How does a small protein grip a surface where greasy side chains sit among hydroxyl groups and positive charges? That was the problem posed by this site on a bacterial HTH arsR-type domain-containing protein: covering nonpolar groups pays, but burying polar ones without partners costs.

The target sequence was: MSMQPGDETESTPHRHPPRSASGQPPASAMERTAQLFRALGDTPRLRLLHLLLEGEWCVSELVATTGEKFSTMSQRLRILRSEGLVNRRRDGNHIFYSLQDQHVADLIRTAVAHAMELESVDVPIDPNTDAD

The starting helical minibinder was: SDEELIAEADAYGQAFFALRRRFLRILRAVKRAGEATEEQIAEMKRLIKEMSKYARKFKKVAKKLDDDEVQEALYGMQESIRKARRALRRIMQ

The two are predicted to dock like this:
């Protein structure tokens, strides 16, 4: 069973789902994605990334808000930057940290929203509904 | 050693930001009430003095460390003190 990538012609009802190996990301991209999720698998890191959804932050503002040690916050930001999750920008005497891009922001926002739905869902699950 | 200097910076920073949180808590209460009591003004003055003390201690450590983020934290502390002084002056007018 195979589907050709780029079959965009509207035709009779689909006979098969896509199964082409040519539609798969390279192995290196999948490994990098796994690294990304491993980096996200830490509650303090997720909390920090969630704060960064609000915009840019200086280290001093993050320390002031979280009450954490400066060295702990600085190290956490360094790790997140090395993993491609945050960006560092110097502006005069200030160093600002932000989420690397909109993809990271969407990832964090969606993951937290999904987790909150799992904790707070009062809506019955219909067996025939794809809740994912 | 750098480890000892970092531990000092952490201690001074935590003290500074704890004082700043207390200052901001009082400031929010003053804004809600529309005015400050003499006790609130005295405490805000005391907190600014203590913040300044820890910022000076942090500055001495920052001079010994070659670290951009430590220096940025110092500038953030200094800016916080300037803002706190300005807010207090506005309240006392």
């Amino acid at each position: 069973m195979s589907m050709q990538p780029g079959d965009e012609t509207e035709s009779t009802p689909h006979r098969h789902p896509p199964r082409s190996a040519s539609g798969q990301p390279p192995a290196s991209a999948m490994e990098r994605t796994a690294q990304l999720f491993r980096a996200l698998g830490d509650t303090p890191r997720l909390r920090l990334l969630h704060l960064l959804l609000e915009g840019e932050w200086c280290v001093s503002e993050l320390v002031a808000t979280t009450g954490e040690k400066f060295s702990t916050m600085s190290q956490r930001l360094r790790i997140l930057r090395s993993e491609g999750l945050v960006n560092r920008r110097r502006d005069g005497n200030h160093i600002f940290y932000s989420l690397q891009d909109q993809h990271v922001a969407d990832l964090i926002r969606t993951a937290v929203a999904h987790a909150m739905e799992l904790e707070s869902v009062d809506v019955p699950i219909d067996p025939n509904t794809d809740a994912d | 050693s750098d480890e000892e200097l970092i531990a000092e910076a952490d201690a001074y920073g935590q003290a500074f930001f704890a004082l700043r949180r207390r200052f901001l808590r009082i400031l929010r209460a003053v804004k809600r009430a529309g005015e400050a009591t003499e006790e609130q003004i005295a405490e805000m003055k005391r907190l600014i003095k203590e913040m300044s003390k820890y910022a000076r201690k942090f500055k001495k450590v920052a001079k010994k460390l070659d670290d951009d983020e430590v220096q940025e934290a110092l500038y953030g502390m200094q800016e916080s003190i300037r803002k706190a002084r300005r807010a207090l002056r506005r309240i006392m007018q």

Every structure and outcome here came from computation, and none from experiment. Each trial was built on, and compared with, the best design so far.

The thing to know about the first trial, Ser1Asn + Phe17Met + Tyr75Phe, is that it weakened the predicted interaction. On binder helix 1, Met17 kept the target's Val63 and Ala64 but lost Ser60. On helix 3, Phe75 touched target His94 as well as Asn93. Position 1 made no lasting contact, and no single cause stood out.

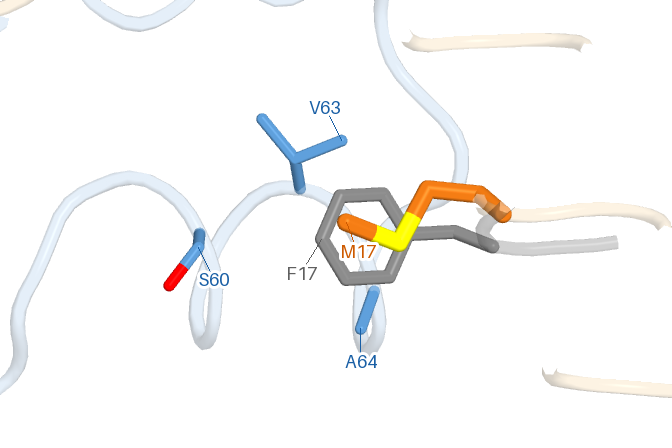
Phe17Met beside target Ser60, Val63 and Ala64, with the old side chain gray, the new one orange and target residues blue. Dashes in these pictures mark polar contacts in a single prediction; the text counts only contacts that most of the models share.

What Phe17Trp + Glu69Arg did, basically, was reduce predicted binding. Tryptophan kept phenylalanine's partners. On helix 3, Glu69 had rested against target Phe70 and Tyr97, hydrogen-bonding to the latter; arginine instead lay against Ser74, near target Arg78. The lost bond and the neighboring positive charges probably both hurt.

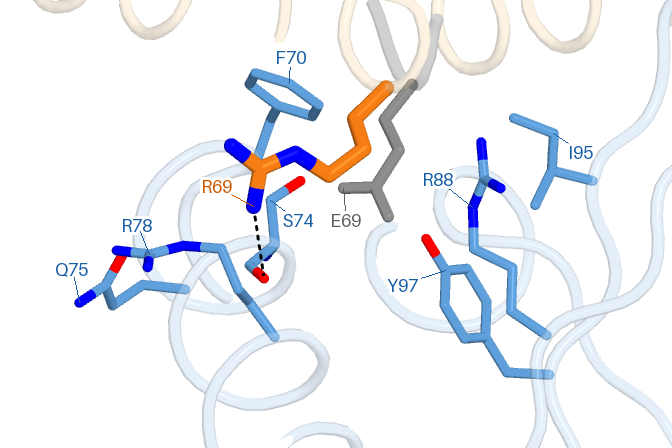
Glu69Arg among target Phe70, Ser74, Arg78 and Tyr97.

With Gln14Tyr + Glu72Asp, the binder was expected to bind far less readily. Position 14 lost its faint contacts. Glu72 had lain across target Cys58, His94 and Ile95, and the shorter aspartate kept only Ile95. It gained a salt bridge to Arg88 and a hydrogen bond to Tyr97, but apparently these could not compensate, and binder Glu69 also lost its packing against Tyr97.

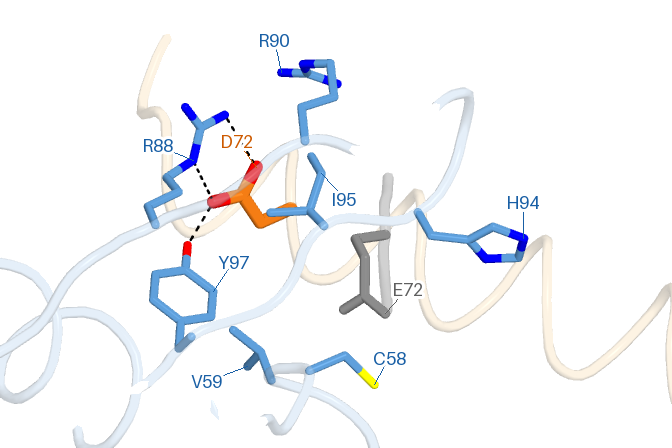
Glu72Asp with target Cys58, Arg88, His94, Ile95 and Tyr97.

Predicted affinity for Arg20Met + Val70Met + Tyr75Asp was badly compromised. Met20 lost a glancing contact, while Met70 still met target Phe70. Asp75 only grazed target Asn93, where the tyrosine had rested, and His94. Binder Glu69 and Glu72 lost packing too, suggesting that helix 3 sat less snugly.

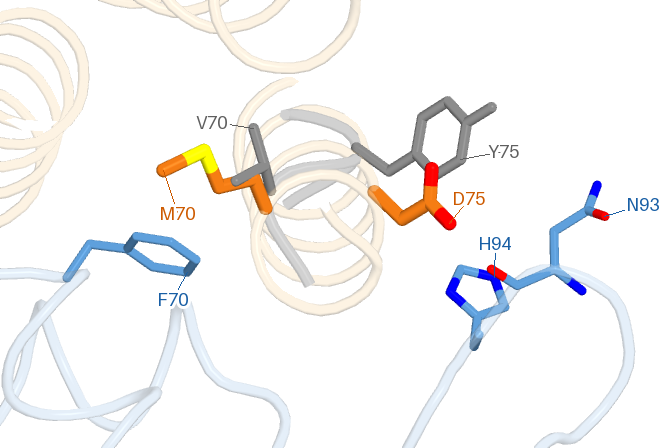
Tyr75Asp and Val70Met near target Phe70, Asn93 and His94.

The thing to know about Arg21Leu + Glu69Asp + Val70Pro is that it greatly weakened the modelled interaction. Leu21 lost light contacts, and Asp69 left target Phe70 but hydrogen-bonded to Ser74 and Tyr97. Pro70 still touched Phe70; however, proline lacks the backbone NH that a helix uses, so it may have disturbed helix 3.

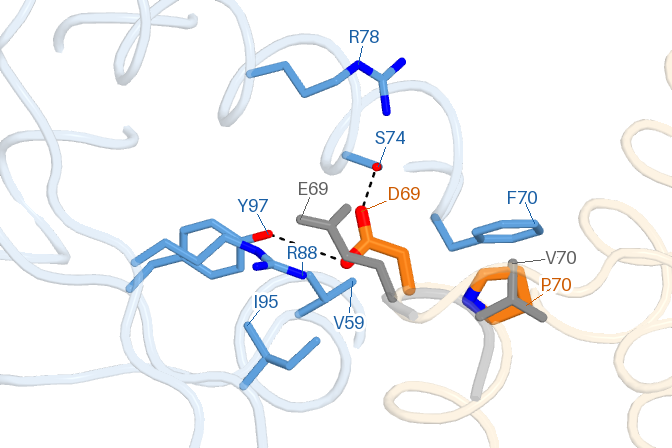
Glu69Asp and Val70Pro beside target Phe70, Ser74 and Tyr97.

What Ile6Asn + Tyr75Leu did was sharply reduce predicted binding. Ile6 had brushed target Ser71, and Tyr75 had leaned on Asn93. The variant could not be placed reliably on the target, leaving no new contacts to explain the drop.

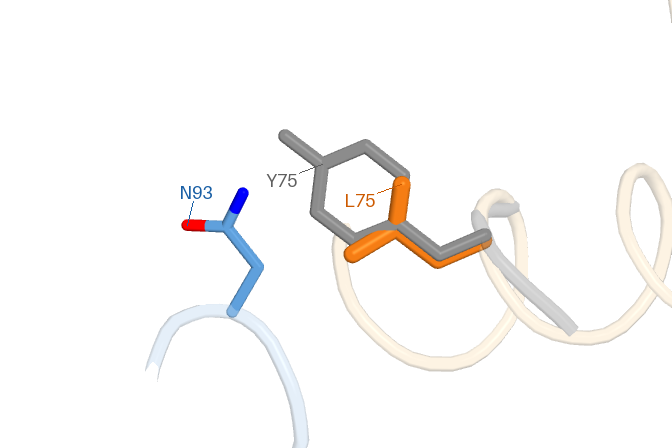
Tyr75Leu next to target Asn93.

Given Phe17Trp + Glu79Met, the binder was expected to bind about as before. Trp17 again covered target Ser60, Val63 and Ala64, and Met79 gave up only a marginal touch on His94. The larger ring seemed tolerated, which pointed to Glu69Arg as the earlier liability. The starting design remained the best so far.

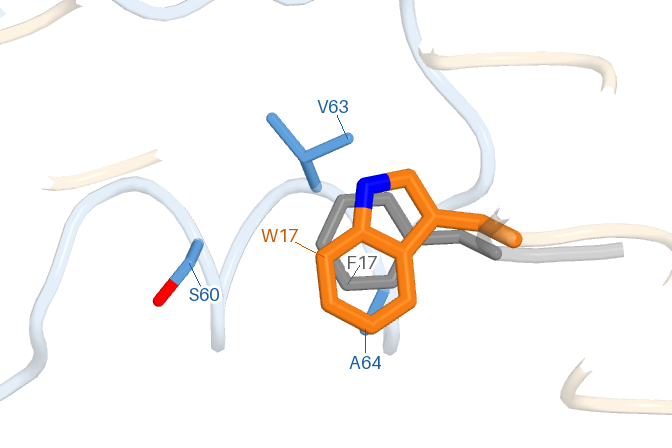
Phe17Trp against target Ser60, Val63 and Ala64.

Computed affinity for Arg21Tyr + Asp68Ser + Glu72Ala was compromised. Asp68 had formed salt bridges with target Arg88 and Arg90, whereas neutral serine offered only a hydrogen bond to Arg88. Ala72 kept Ile95 alone, and Tyr21 made no lasting contact. Removing both acids plausibly outweighed a new bond from binder Ala73's backbone to target Ser60.

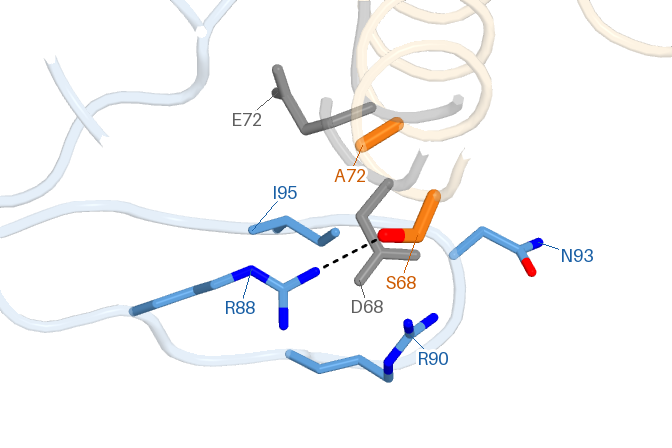
Glu72Ala and Asp68Ser near target Arg88, Arg90 and Ile95, with the old binder superimposed on the new pose.

The thing to know about Ala9Leu + Glu69Asp is that it strengthened the predicted interaction. Leu9 reached from helix 1 to target Phe70, which alanine had not. Asp69 kept glutamate's contacts with Phe70 and Tyr97, added Val59 and hydrogen-bonded to Ser74. Binder Glu72 also gained a bond to the backbone of target Ser60. Better cover for the aromatic ring and a closer polar fit may both have helped. The pair was carried forward as the best design so far.

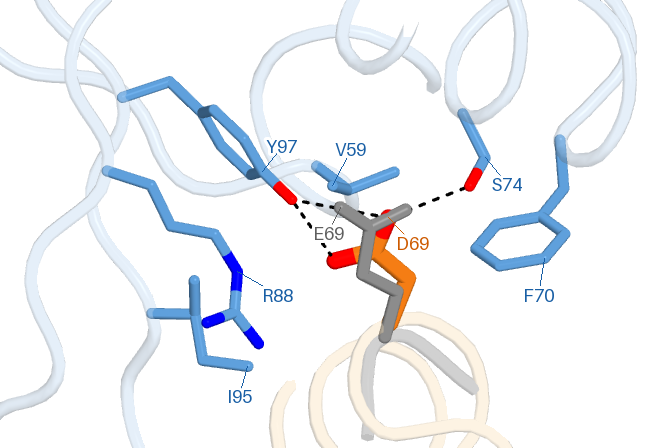
Glu69Asp among target Val59, Phe70, Ser74 and Tyr97.

What Asp10Thr + Asp68Glu did, basically, was cut predicted binding severely. Asp10 had hydrogen-bonded to the backbone of target Phe70 and Ser71 and to the Ser71 hydroxyl, a job well suited to a carboxylate. Threonine probably could not reproduce this, although the variant gave no trustworthy arrangement to inspect.

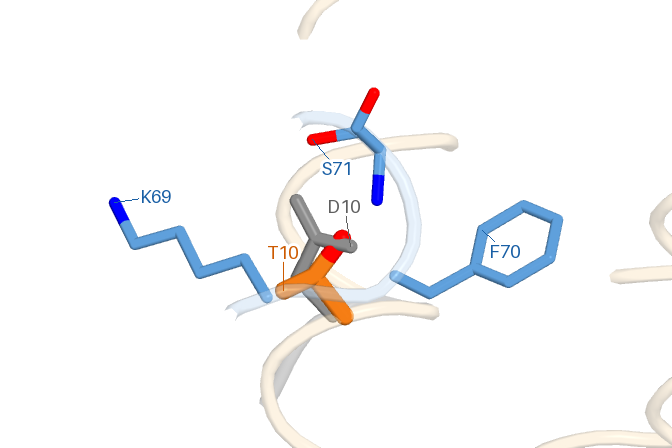
Asp10Thr by target Lys69, Phe70 and Ser71, with the variant superimposed on the earlier pose.

Carrying Asp68Glu + Glu72Lys, the binder was expected to bind much less readily. Glu68 preserved both salt bridges. Lys72, however, left target Cys58 and Ser60 for Gly92 and Asn93, while binder Asp69 paired with Arg88 and lost its packing against Val59, Phe70 and Ser74. The charge reversal seemed the likelier cause.

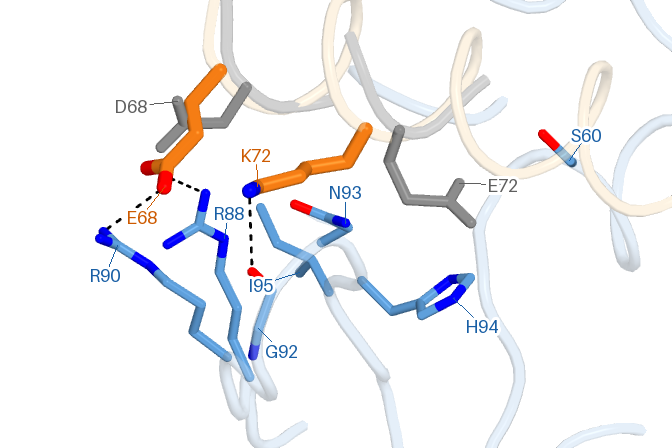
Glu72Lys and Asp68Glu with target Ser60, Arg88, Arg90, Gly92 and Asn93.

Modelled affinity for Asp68Leu + Asp69Met + Gly76Thr was heavily compromised. Leu68 could form no salt bridges, and Met69 lay against target Ser74 and Tyr97 without hydrogen-bonding to them. Thr76 gained a bond to target Ser60, but helix 1 lost some packing. Nonpolar side chains apparently served this polar patch poorly.

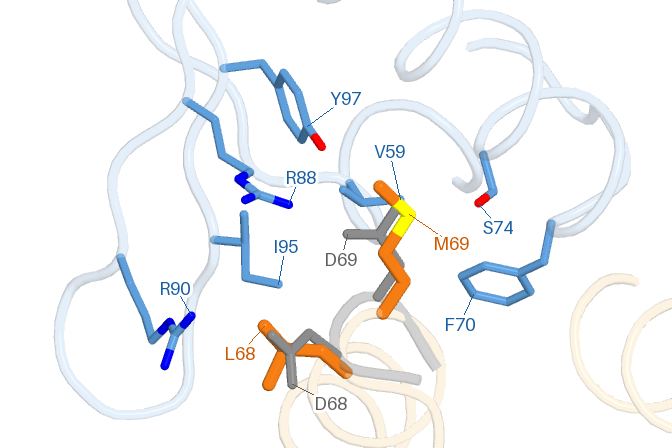
Asp69Met and Asp68Leu near target Ser74, Arg88, Arg90 and Tyr97.

The thing to know about Ile6Tyr + Asp10Tyr + Gln14Ser is that it drastically weakened the computed interaction. Asp10 and Gln14 had both leaned on target Lys69. No dependable placement emerged, as with the previous replacement of Asp10, so its hydrogen bonds looked important, though neither trial isolated them.

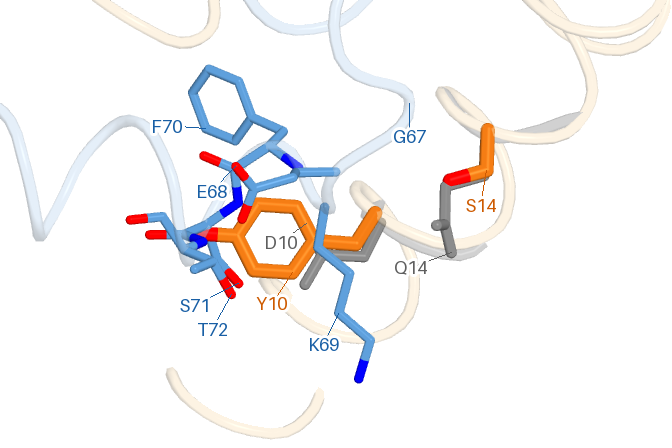
Asp10Tyr and Gln14Ser by target Lys69, Phe70 and Ser71, with the variant overlaid on the earlier pose.

What Phe17Leu + Glu43Ala + Val70Ala did was boost predicted binding. Leu17 let go of target Ser60 but kept nonpolar Val63 and Ala64, and Ala70 still met Phe70. Position 43, on helix 2, had no lasting contact either way. Binder Gln14 gained a bond to the backbone of target Glu68, perhaps because smaller side chains let the helices settle. No replacement could be credited alone, and all three joined the best design so far.

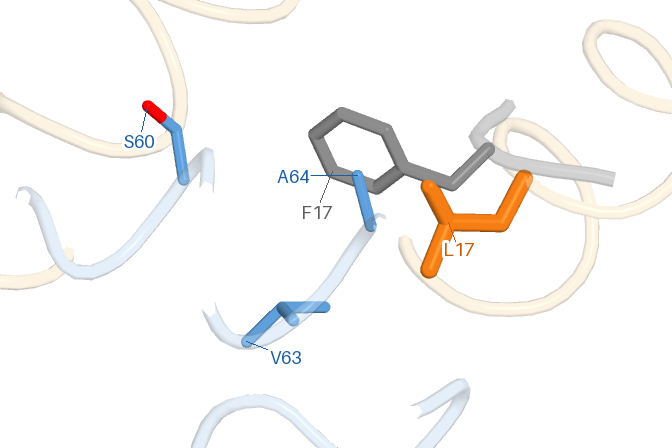
Phe17Leu beside target Ser60, Val63 and Ala64.

With Leu17Tyr + Asp68Trp + Glu72Asp, the binder was expected to bind far less readily. Tyr17 kept leucine's partners, but Trp68 forfeited both salt bridges, and Asp72, though bonded to the target backbone, lost His94 and the Ser60 hydroxyl. Binder Gln14 also lost its backbone bonds, suggesting a disturbance across both contacting helices.

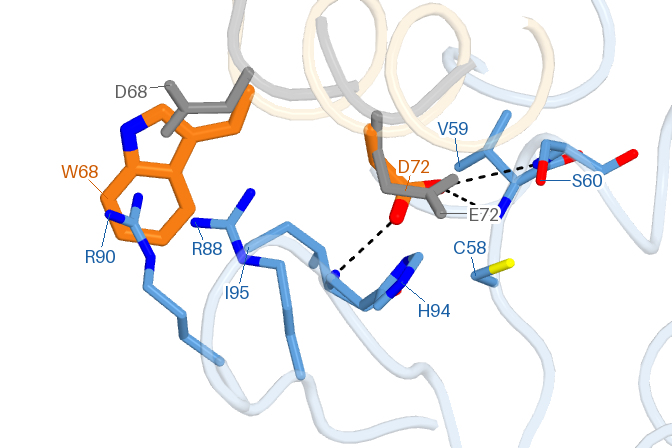
Glu72Asp and Asp68Trp among target Ser60, Arg88, Arg90, His94 and Ile95.

Predicted affinity for Leu9Gln + Asp69Glu + Ala73Gly was compromised. Polar Gln9 still touched target Phe70, but Gly73 only skimmed the ring that alanine had pressed against. Glu69 gained a salt bridge to target Arg88 while losing Phe70 and Ser74. Poorer nonpolar cover for Phe70 was one plausible reason.

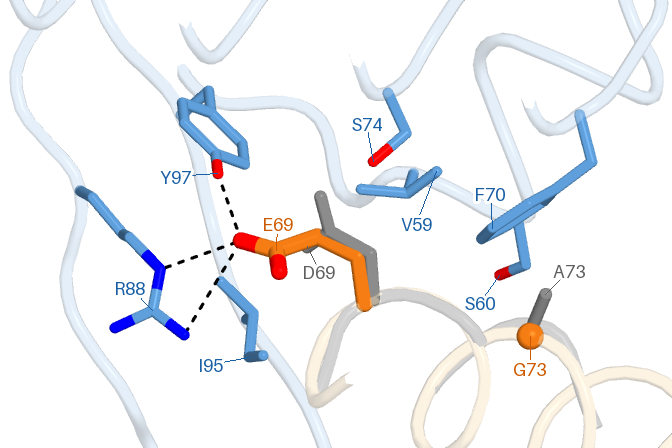
Asp69Glu and Ala73Gly near target Phe70, Ser74, Arg88 and Tyr97.

The best design overall therefore carried Ala9Leu + Phe17Leu + Glu43Ala + Glu69Asp + Val70Ala: SDEELIAELDAYGQAFLALRRRFLRILRAVKRAGEATEEQIAAMKRLIKEMSKYARKFKKVAKKLDDDDAQEALYGMQESIRKARRALRRIMQ

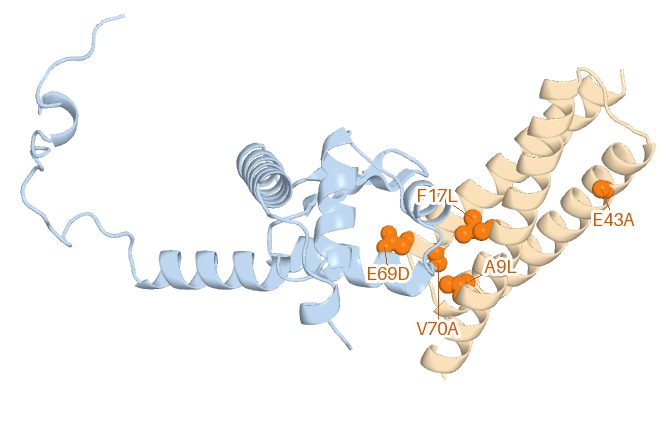
The whole final complex, with the target pale blue, the binder pale orange and side chains changed from the start as orange spheres.

So what did this target want? With the caution that replacements always came in groups, the predictions favored four acids on the binder: Asp10 for the target backbone at Phe70 and Ser71, Asp68 for Arg88 and Arg90, a short Asp69 for Ser74 and Tyr97, and a longer Glu72 spanning Ser60 and His94. They also favored modest nonpolar side chains, with binder Leu9, Ala70 and Ala73 around target Phe70 and Leu17 against Val63 and Ala64, flanked by Gln14 bonding to the target backbone and Tyr75 resting on His94. They argued against removing or reversing those negative charges, replacing Tyr75, and introducing proline or glycine where helix 3 met Phe70.